# Substitutions in a nanobody against a sigma-70 region 2 domain protein

The target is an RNA polymerase sigma-70 region 2 domain-containing protein from a Verrucomicrobiota bacterium.

Target sequence: MDNHEQFTRRWTEAQPIVAGYINAVVADFQEAEDLLQNVAVILLRKFPEYDAQRPFVAWAIGIAKREVLMARRHHARNFLCYPTIAMDNKNVIDNRGHR

Starting nanobody, numbered sequentially along the chain: QVKLEESGGGLVQAGGSLRLSCAASGSTDSLNSMGWFRQAPGKEREFVADIILDIGLIYYADSVKGRFTIYRDNYKNTVYLQMNSLKPEDTAVYYCNARDAETFDNYWGQGTQVTVSS

Structure prediction before any mutation:
């Protein structure tokens, strides 16, 4: 089984969990969909680096979390005039239409 | 920037129990997972258990399922490994591991020895 087939099987199982995570912490639907697509691309590109001893879902959620954190920093640089809604449970405030 | 401190190792008879603890300190907000690996003499380090911190999903190596339980204390950034029905094959140095989502760095504790006598 080649790398693409191995990746597809693992991603098919993981994708609903990763999507659920992103949707829980990213309020804007279109941004969440864009992030999910980006995560899938990154996972595919980095699949040769994946440690098979570790759970694939754990690795995929880690990459998703990184993408969410990067997106939050991008929004912070672009929206200095808006109130920041503080989140204590890791959910991030929407930034719809602010691009 | 993250420090991990393990405790709870020791010598026990086969069939016995131990509880390991791992406390994380420092910049923990970007951590994705915490868990345990182990390394027996002459063998490669192997995965034992993991918690995905943001969503609470737990994974175990097949060799420990049903005997080991990983759980966390949200208030103390502490992860525990309850090890029951211990076997001589469980003898190893147990390492706490935390993985950073931003940097992809692995943080490792110093290790704690678990020895299971027959």
């Amino acid at each position: 089984m080649d790398n693409h087939e191995q990746f597809t099987r693992r991603w098919t199982e993981a994708q609903p969990i990763v999507a659920g995570y992103i949707n829980a912490v990213v309020a804007d639907f279109q941004e969440a969909e864009d992030l999910l697509q980006n995560v899938a691309v990154i996972l595919l590109r980095k699949f040769p680096e994946y440690d098979a001893q570790r759970p694939f879902v754990a690795w995929a959620i880690g990459i998703a979390k990184r993408e969410v954190l990067m997106a939050r920093r991008h929004h912070a640089r672009n929206f200095l005039c808006y109130p920041t809604i503080a989140m204590d449970n890791k959910n991030v405030i929407d930034n719809r239409g602010h691009r | 920037q993250v420090k991990l401190e393990e405790s709870g190792g020791g010598l026990v008879q086969a069939g016995g129990s131990l509880r390991l603890s791992c406390a994380a300190s420092g910049s923990t907000d970007s951590l994705n997972s915490m868990g345990w690996f182990r390394q027996a003499p002459g063998k490669e380090r192997e995965f034992v258990a993991d918690i995905i911190l943001d969503i609470g999903l737990i994974y175990y190596a097949d060799s420990v399922k049903g005997r080991f339980t990983i759980y966390r204390d949200n208030y103390k950034n502490t992860v525990y490994l309850q090890m029951n029905s211990l076997k001589p094959e469980d003898t190893a140095v147990y390492y706490c591991n935390a993985r950073d989502a931003e940097t992809f760095d692995n943080y490792w504790g110093q290790g704690t020895q678990v020895t299971v006598s027959s």

Every structure and effect described here was computed, and none was measured.

1. My read on L57R+N97K was a probable large loss in affinity. In the parent, Leu57 in CDR2 rested against the target's Ile17, and Asn97 in CDR3 hydrogen-bonded to the target's Arg54. The mutant could not be placed reliably on the target. A lysine beside Arg54 may have been repelled, but neither substitution was tested alone.

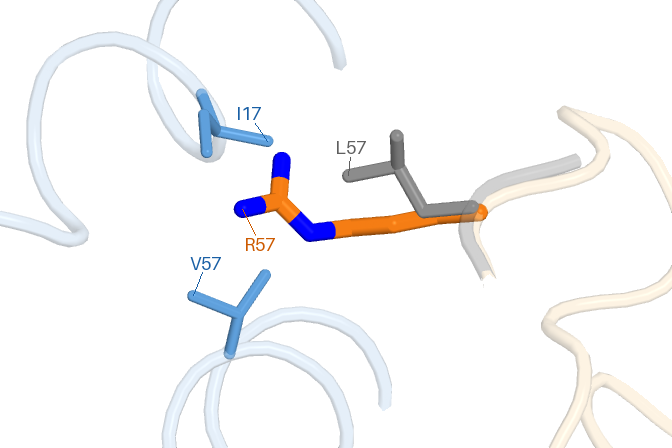
L57R overlaid on the parent's pose near target Ile17 and Val57, with the old side chain gray, the new one orange and target residues blue. Here and below, any dashes link polar atoms that lie close in one sampled model; the description keeps to bonds found in a majority of the models.

2. With D54F, the nanobody was predicted to bind far worse. Asp54 in CDR2 had nestled against the target's Tyr21 and Lys65, hydrogen-bonding to the first and forming a salt bridge with the second. Phenylalanine can make neither bond, which may explain why no convincing complex emerged.

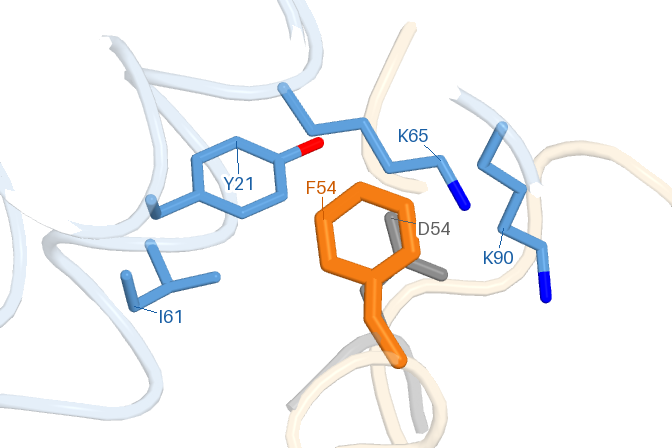
D54F overlaid on the parent's pose, with target Tyr21, Ile61 and Lys65.

3. The S30G mutant was a weaker predicted hit than the parent. Ser30 in CDR1 had only grazed the target's Lys65 and Leu69. Glycine grazed just Lys65, and the binder's Ala101 lost contact with target Gly62. The extra backbone freedom of glycine may have loosened the loop.

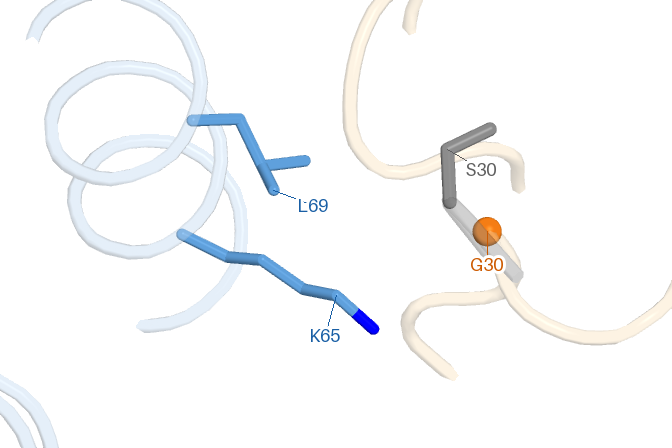
S30G beside target Lys65 and Leu69.

4. A101S probably cost affinity. Ala101 in CDR3 had sat against the target's Gly62 and Lys65, and serine kept those contacts, although the binder shifted. Because glycine has no side chain, partners can come very close to the helix there, perhaps leaving little room for a hydroxyl.

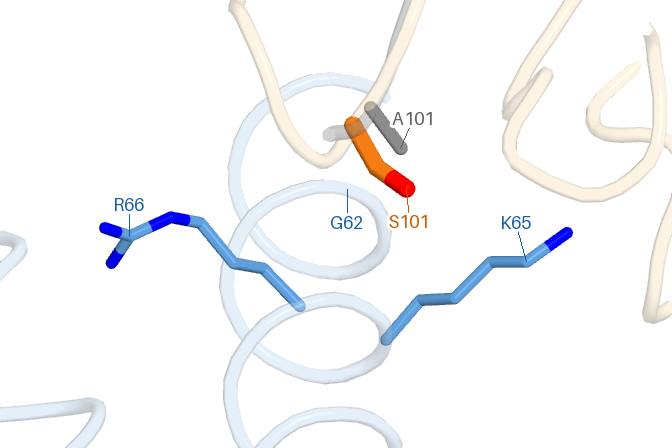
A101S with target Gly62, Lys65 and Arg66.

5. Given S30T, the binder was expected to bind about equally well. Threonine leaned on the target's Leu69, where serine had only brushed Leu69 and Lys65. The added methyl group seemed to fit at this edge of the interface without contributing much, and the parent stayed as it was.

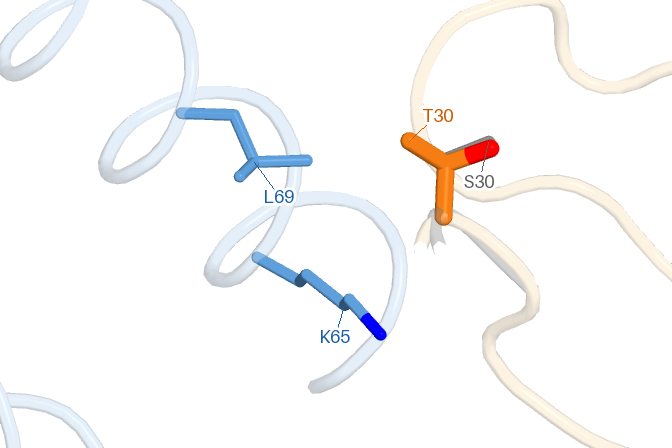
S30T next to target Lys65 and Leu69.

6. S30T+E102M made a stronger predicted hit and became the parent. Thr30 made only glancing contact with target Lys65 and Leu69. In CDR3, Glu102 had touched target Leu69 and formed a salt bridge with Arg73. Methionine gave up that bridge, kept the backbone hydrogen bond to target Arg66, and lay across Arg66, Leu69 and Met70. Since S30T alone had been neutral, the gain likely came from Met102. Covering a greasy patch may have been worth more than an exposed charge pair.

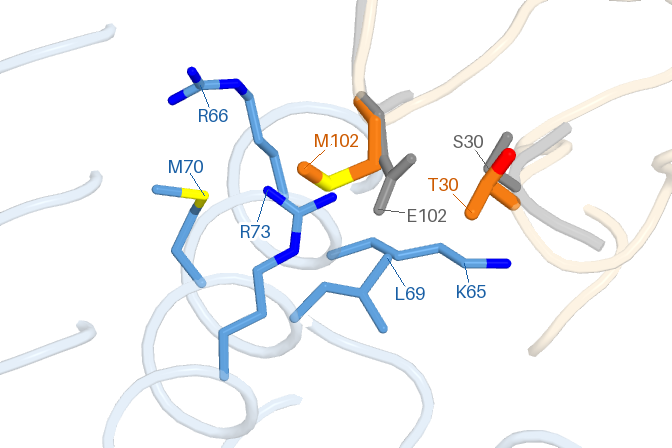
E102M and S30T with target Lys65, Arg66, Leu69, Met70 and Arg73.

7. I read I55Y as a likely steep drop in affinity. Ile55 in CDR2 had fitted against the target's Tyr21 and Ile61. Tyrosine kept both and reached target Ile17, even hydrogen-bonding to its backbone. However, the binder moved: its Leu57 left Ile17, and its framework Arg45 lost a backbone hydrogen bond to target Gln53. The ring was apparently too large to fit without disturbing other contacts.

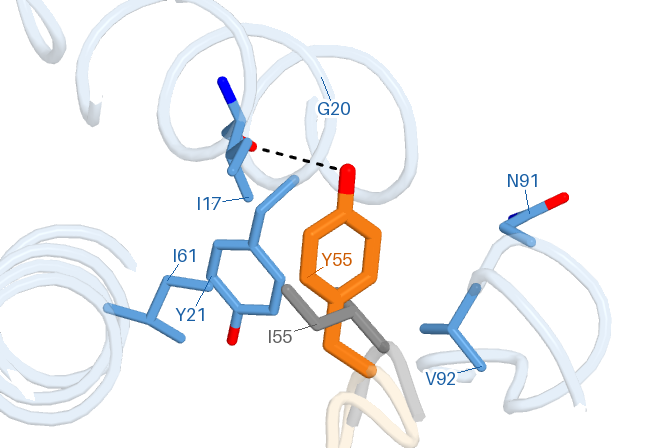
I55Y among target Ile17, Gly20, Tyr21 and Ile61.

8. With I55L, modelled binding was about as good as the parent's. Leucine met the same target residues as isoleucine, Tyr21 and Ile61. This suggested that the site suited a medium-sized aliphatic side chain and cared little about where it branched. Ile55 was retained.

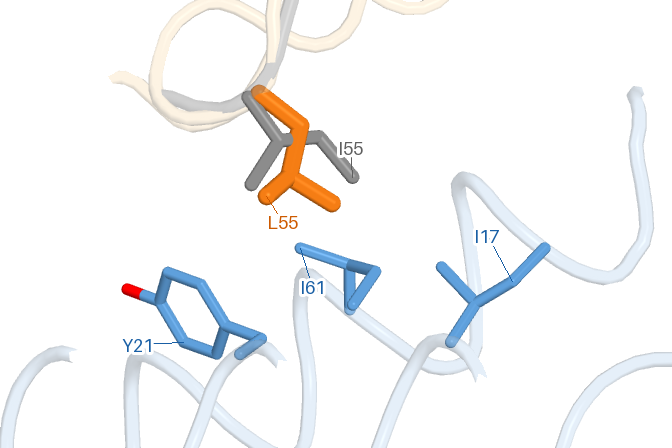
I55L with target Ile17, Tyr21 and Ile61.

9. The binder with I52R+M102L was a far weaker predicted hit. Ile52 in CDR2 had covered the target's Val57, Ala58 and Ile61, while Met102 had covered Arg66, Leu69 and Met70. The mutant found no dependable binding position. A long, charged arginine on a nonpolar patch was the likelier culprit, but the leucine could not be cleared.

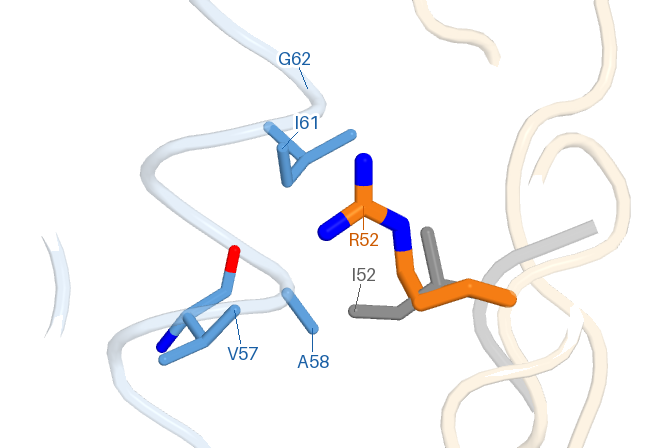
I52R overlaid on the parent's pose, with target Val57, Ala58, Ile61 and Gly62.

10. L57I probably made no real difference to affinity. Isoleucine touched the target's Ile17 as leucine had, though the binder's placement shifted. The two isomers appeared to offer much the same hydrocarbon surface, and the substitution was not kept.

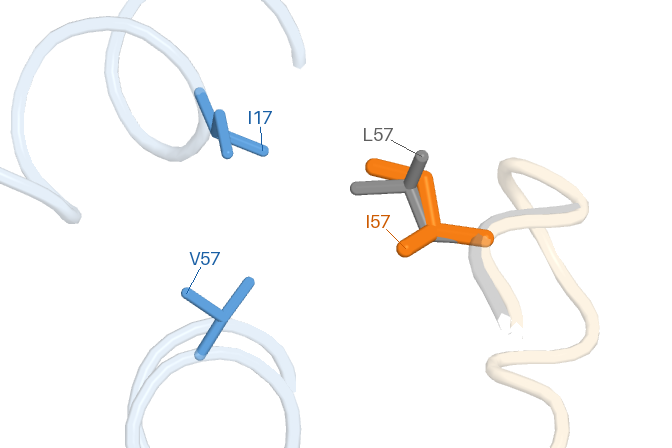
L57I near target Ile17 and Val57.

11. With L57K, the nanobody was predicted to bind better, and this mutant became the parent. Like leucine, lysine lay against the target's Ile17, and it formed no new bond, so the contacts did not explain the gain. Its carbon chain may have served the nonpolar contact while its charged tip stayed in water. The result also cast more suspicion on N97K in the first mutant, although arginine and lysine need not behave alike at position 57.

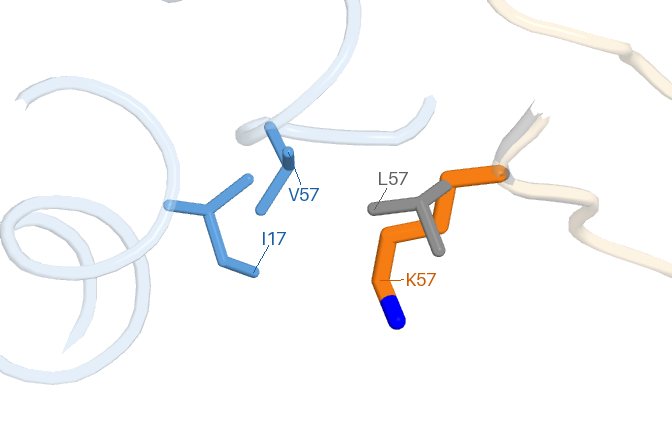
L57K near target Ile17 and Val57.

12. The D54N mutant came out as a much weaker predicted hit. Asp54's bonds to target Tyr21 and Lys65 gave way to a complex too uncertain to interpret. Asparagine is nearly the same shape as aspartate and can still hydrogen-bond, but it is neutral. Taken with D54F, this pointed to the negative charge beside Lys65 as the feature that mattered.

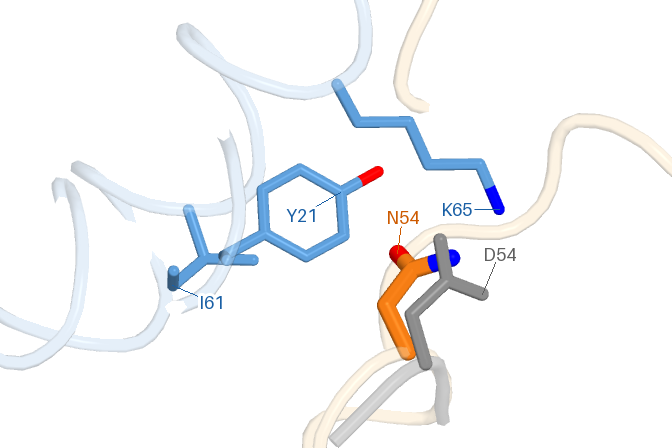
D54N overlaid on the parent's pose, with target Tyr21, Ile61 and Lys65.

13. My reading of D50G+N97R was a probable heavy loss in affinity. Asp50 in CDR2 had skimmed the target's Pro55 and Ala58, and Asn97 had bonded to Arg54. The mutant docked differently, with Gly50 just reaching target Phe29 and Arg97 forming a salt bridge with target Glu33. Repulsion from Arg54 would fit both this mutant and the one carrying N97K, but each had a second substitution.

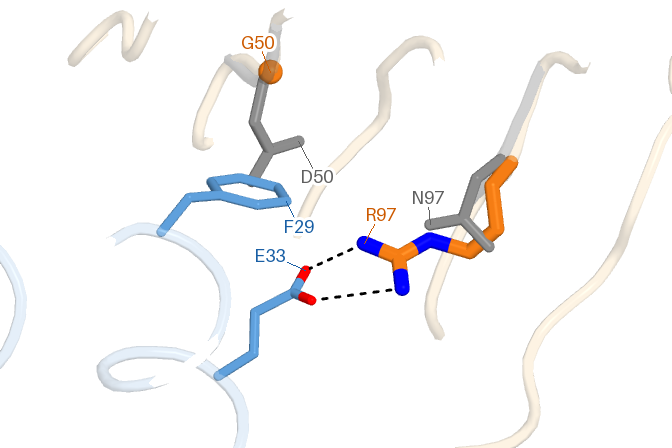
N97R and D50G with target Phe29 and Glu33, the parent overlaid on the mutant's pose.

14. With I52D, predicted binding was far worse. The mutant had no credible placement, whereas Ile52 had been seated on target Val57, Ala58 and Ile61. Those residues offer a carboxylate nothing to make up for losing its water. Along with the earlier I52R mutant, this suggested that the patch disfavored charge of either sign.

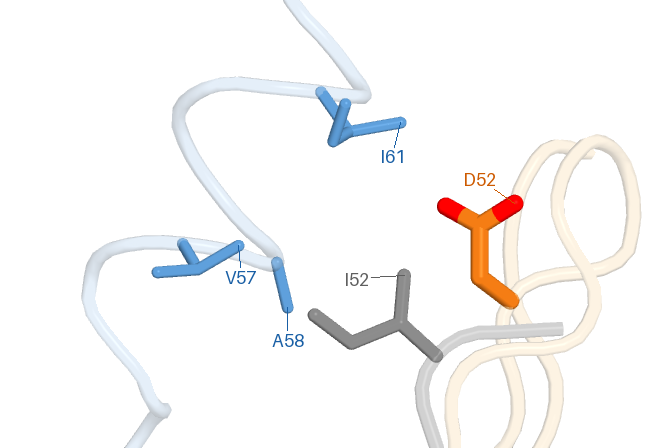
I52D with target Val57, Ala58 and Ile61.

15. L31Y gave a weaker hit than the parent in the prediction. Leu31 in CDR1 had hydrogen-bonded to the target's Lys65 through its backbone, and tyrosine did the same. The larger side chain gained nothing, and the contacts left the loss unexplained.

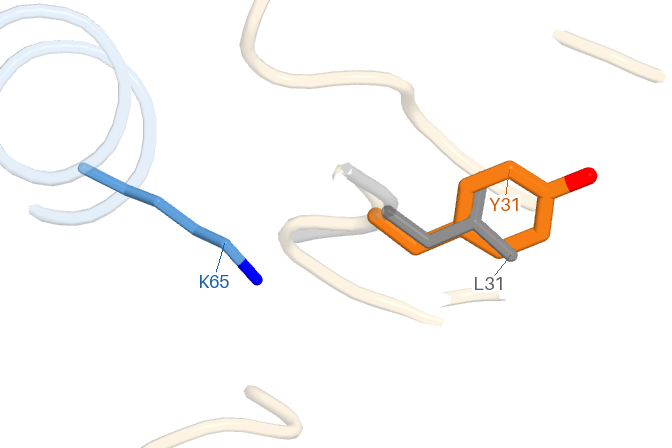
L31Y near target Lys65, the parent overlaid on the mutant's pose.

16. D29N+D50A looked like a large loss in computed affinity. Asp29 in CDR1 had made a backbone hydrogen bond to target Lys65, which asparagine only brushed. Ala50 lost Asp50's light touch on target Pro55 and Ala58. Elsewhere, the binder's Arg45 gained a hydrogen bond to target Gln53, but its Met102 slipped off Met70. Removing two negative charges may have hurt against this basic surface, though their effects could not be separated.

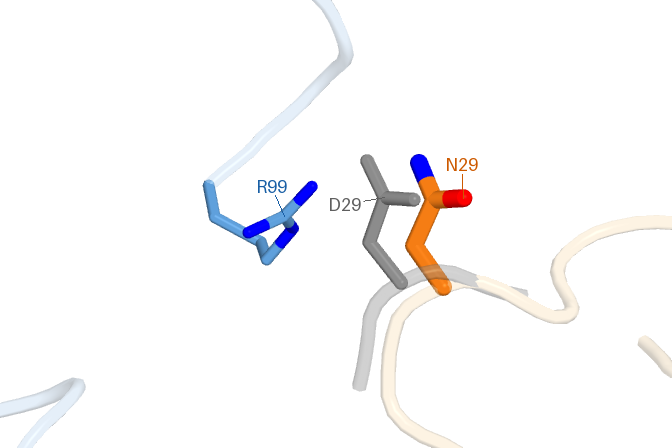
D29N with the target's Arg99.

17. With N32D+D50P, the binder was expected to bind much worse. Asn32 in CDR1 had touched target Gly62 and hydrogen-bonded to the backbone of Ala58. Aspartate kept the touch but lost the bond, plausibly because its side chain cannot donate one to a carbonyl. Pro50 pressed more firmly on target Pro55 than Asp50 had, but proline may have distorted the binder's strand. Either substitution could have been responsible.

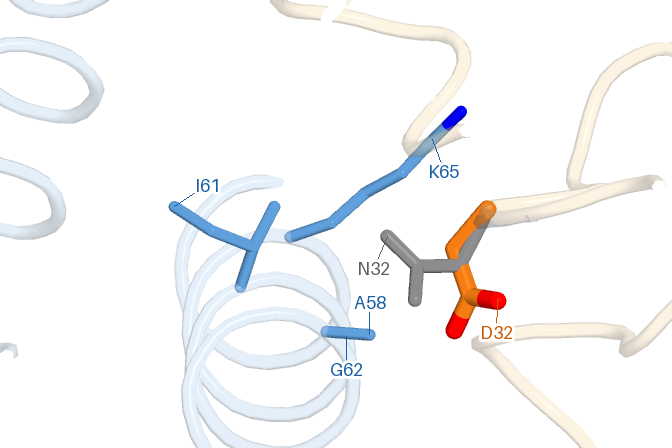
N32D with target Ala58, Ile61, Gly62 and Lys65.

18. The N106D mutant was a stronger predicted hit and replaced the parent. Asn106 in CDR3 had hydrogen-bonded to the target's Arg54, and aspartate turned this into a salt bridge. The binder's Arg99 also settled against Arg54, while its Phe104 lost contact with target Arg66. The new negative charge probably helped both by attracting Arg54 and by easing the repulsion between the two nearby arginines.

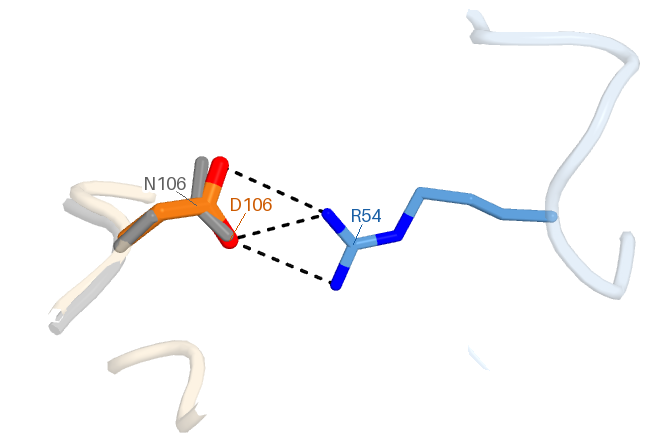
N106D with target Arg54.

The best design carried S30T, L57K, E102M and N106D. It had a confidently modelled interface and was predicted to bind far better than the starting nanobody.

Final sequence: QVKLEESGGGLVQAGGSLRLSCAASGSTDTLNSMGWFRQAPGKEREFVADIILDIGKIYYADSVKGRFTIYRDNYKNTVYLQMNSLKPEDTAVYYCNARDAMTFDDYWGQGTQVTVSS

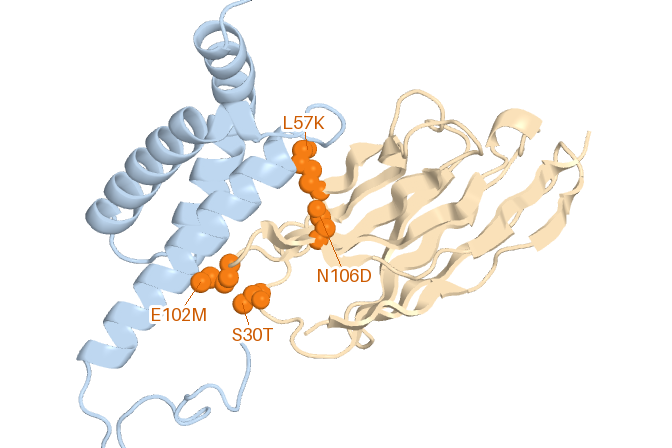
The final complex, with the target pale blue, the binder pale orange and the side chains that differ from the start as orange spheres.

The predictions favored a binder that covered the target's helical face from Val57 to Met70 with nonpolar side chains and met Lys65 and Arg54 with negative charges. Binder Asp54, paired with target Lys65 and Tyr21, could not be replaced even by asparagine. Target Arg54 was best served by binder Asp106, with Asn97 hydrogen-bonding and framework Phe37 alongside. Binder Asp29, Leu31 and Asn32 supplied further hydrogen bonds to Lys65 and Ala58, and Phe47 and Tyr59 rested on target Pro55.

Between the charged anchors, the favored binder residues were isoleucine at 52 over target Val57, Ala58 and Ile61, isoleucine or leucine at 55 against Tyr21, and a small alanine at 101 over Gly62. Methionine suited position 102, over target Leu69 and Met70, and lysine did best at 57, beside Ile17. Serine or threonine served at 30.

The predictions argued against charge at binder position 52, loss of the acid at 54, tyrosine at 31 or 55, glycine at 30 and serine at 101. Positive charge at 97 and replacement of Asp29, Asn32 or Asp50 also looked risky, though these were seen only in double mutants. A new bond was no guarantee of better predicted binding when it came with a shift away from the parent's fit.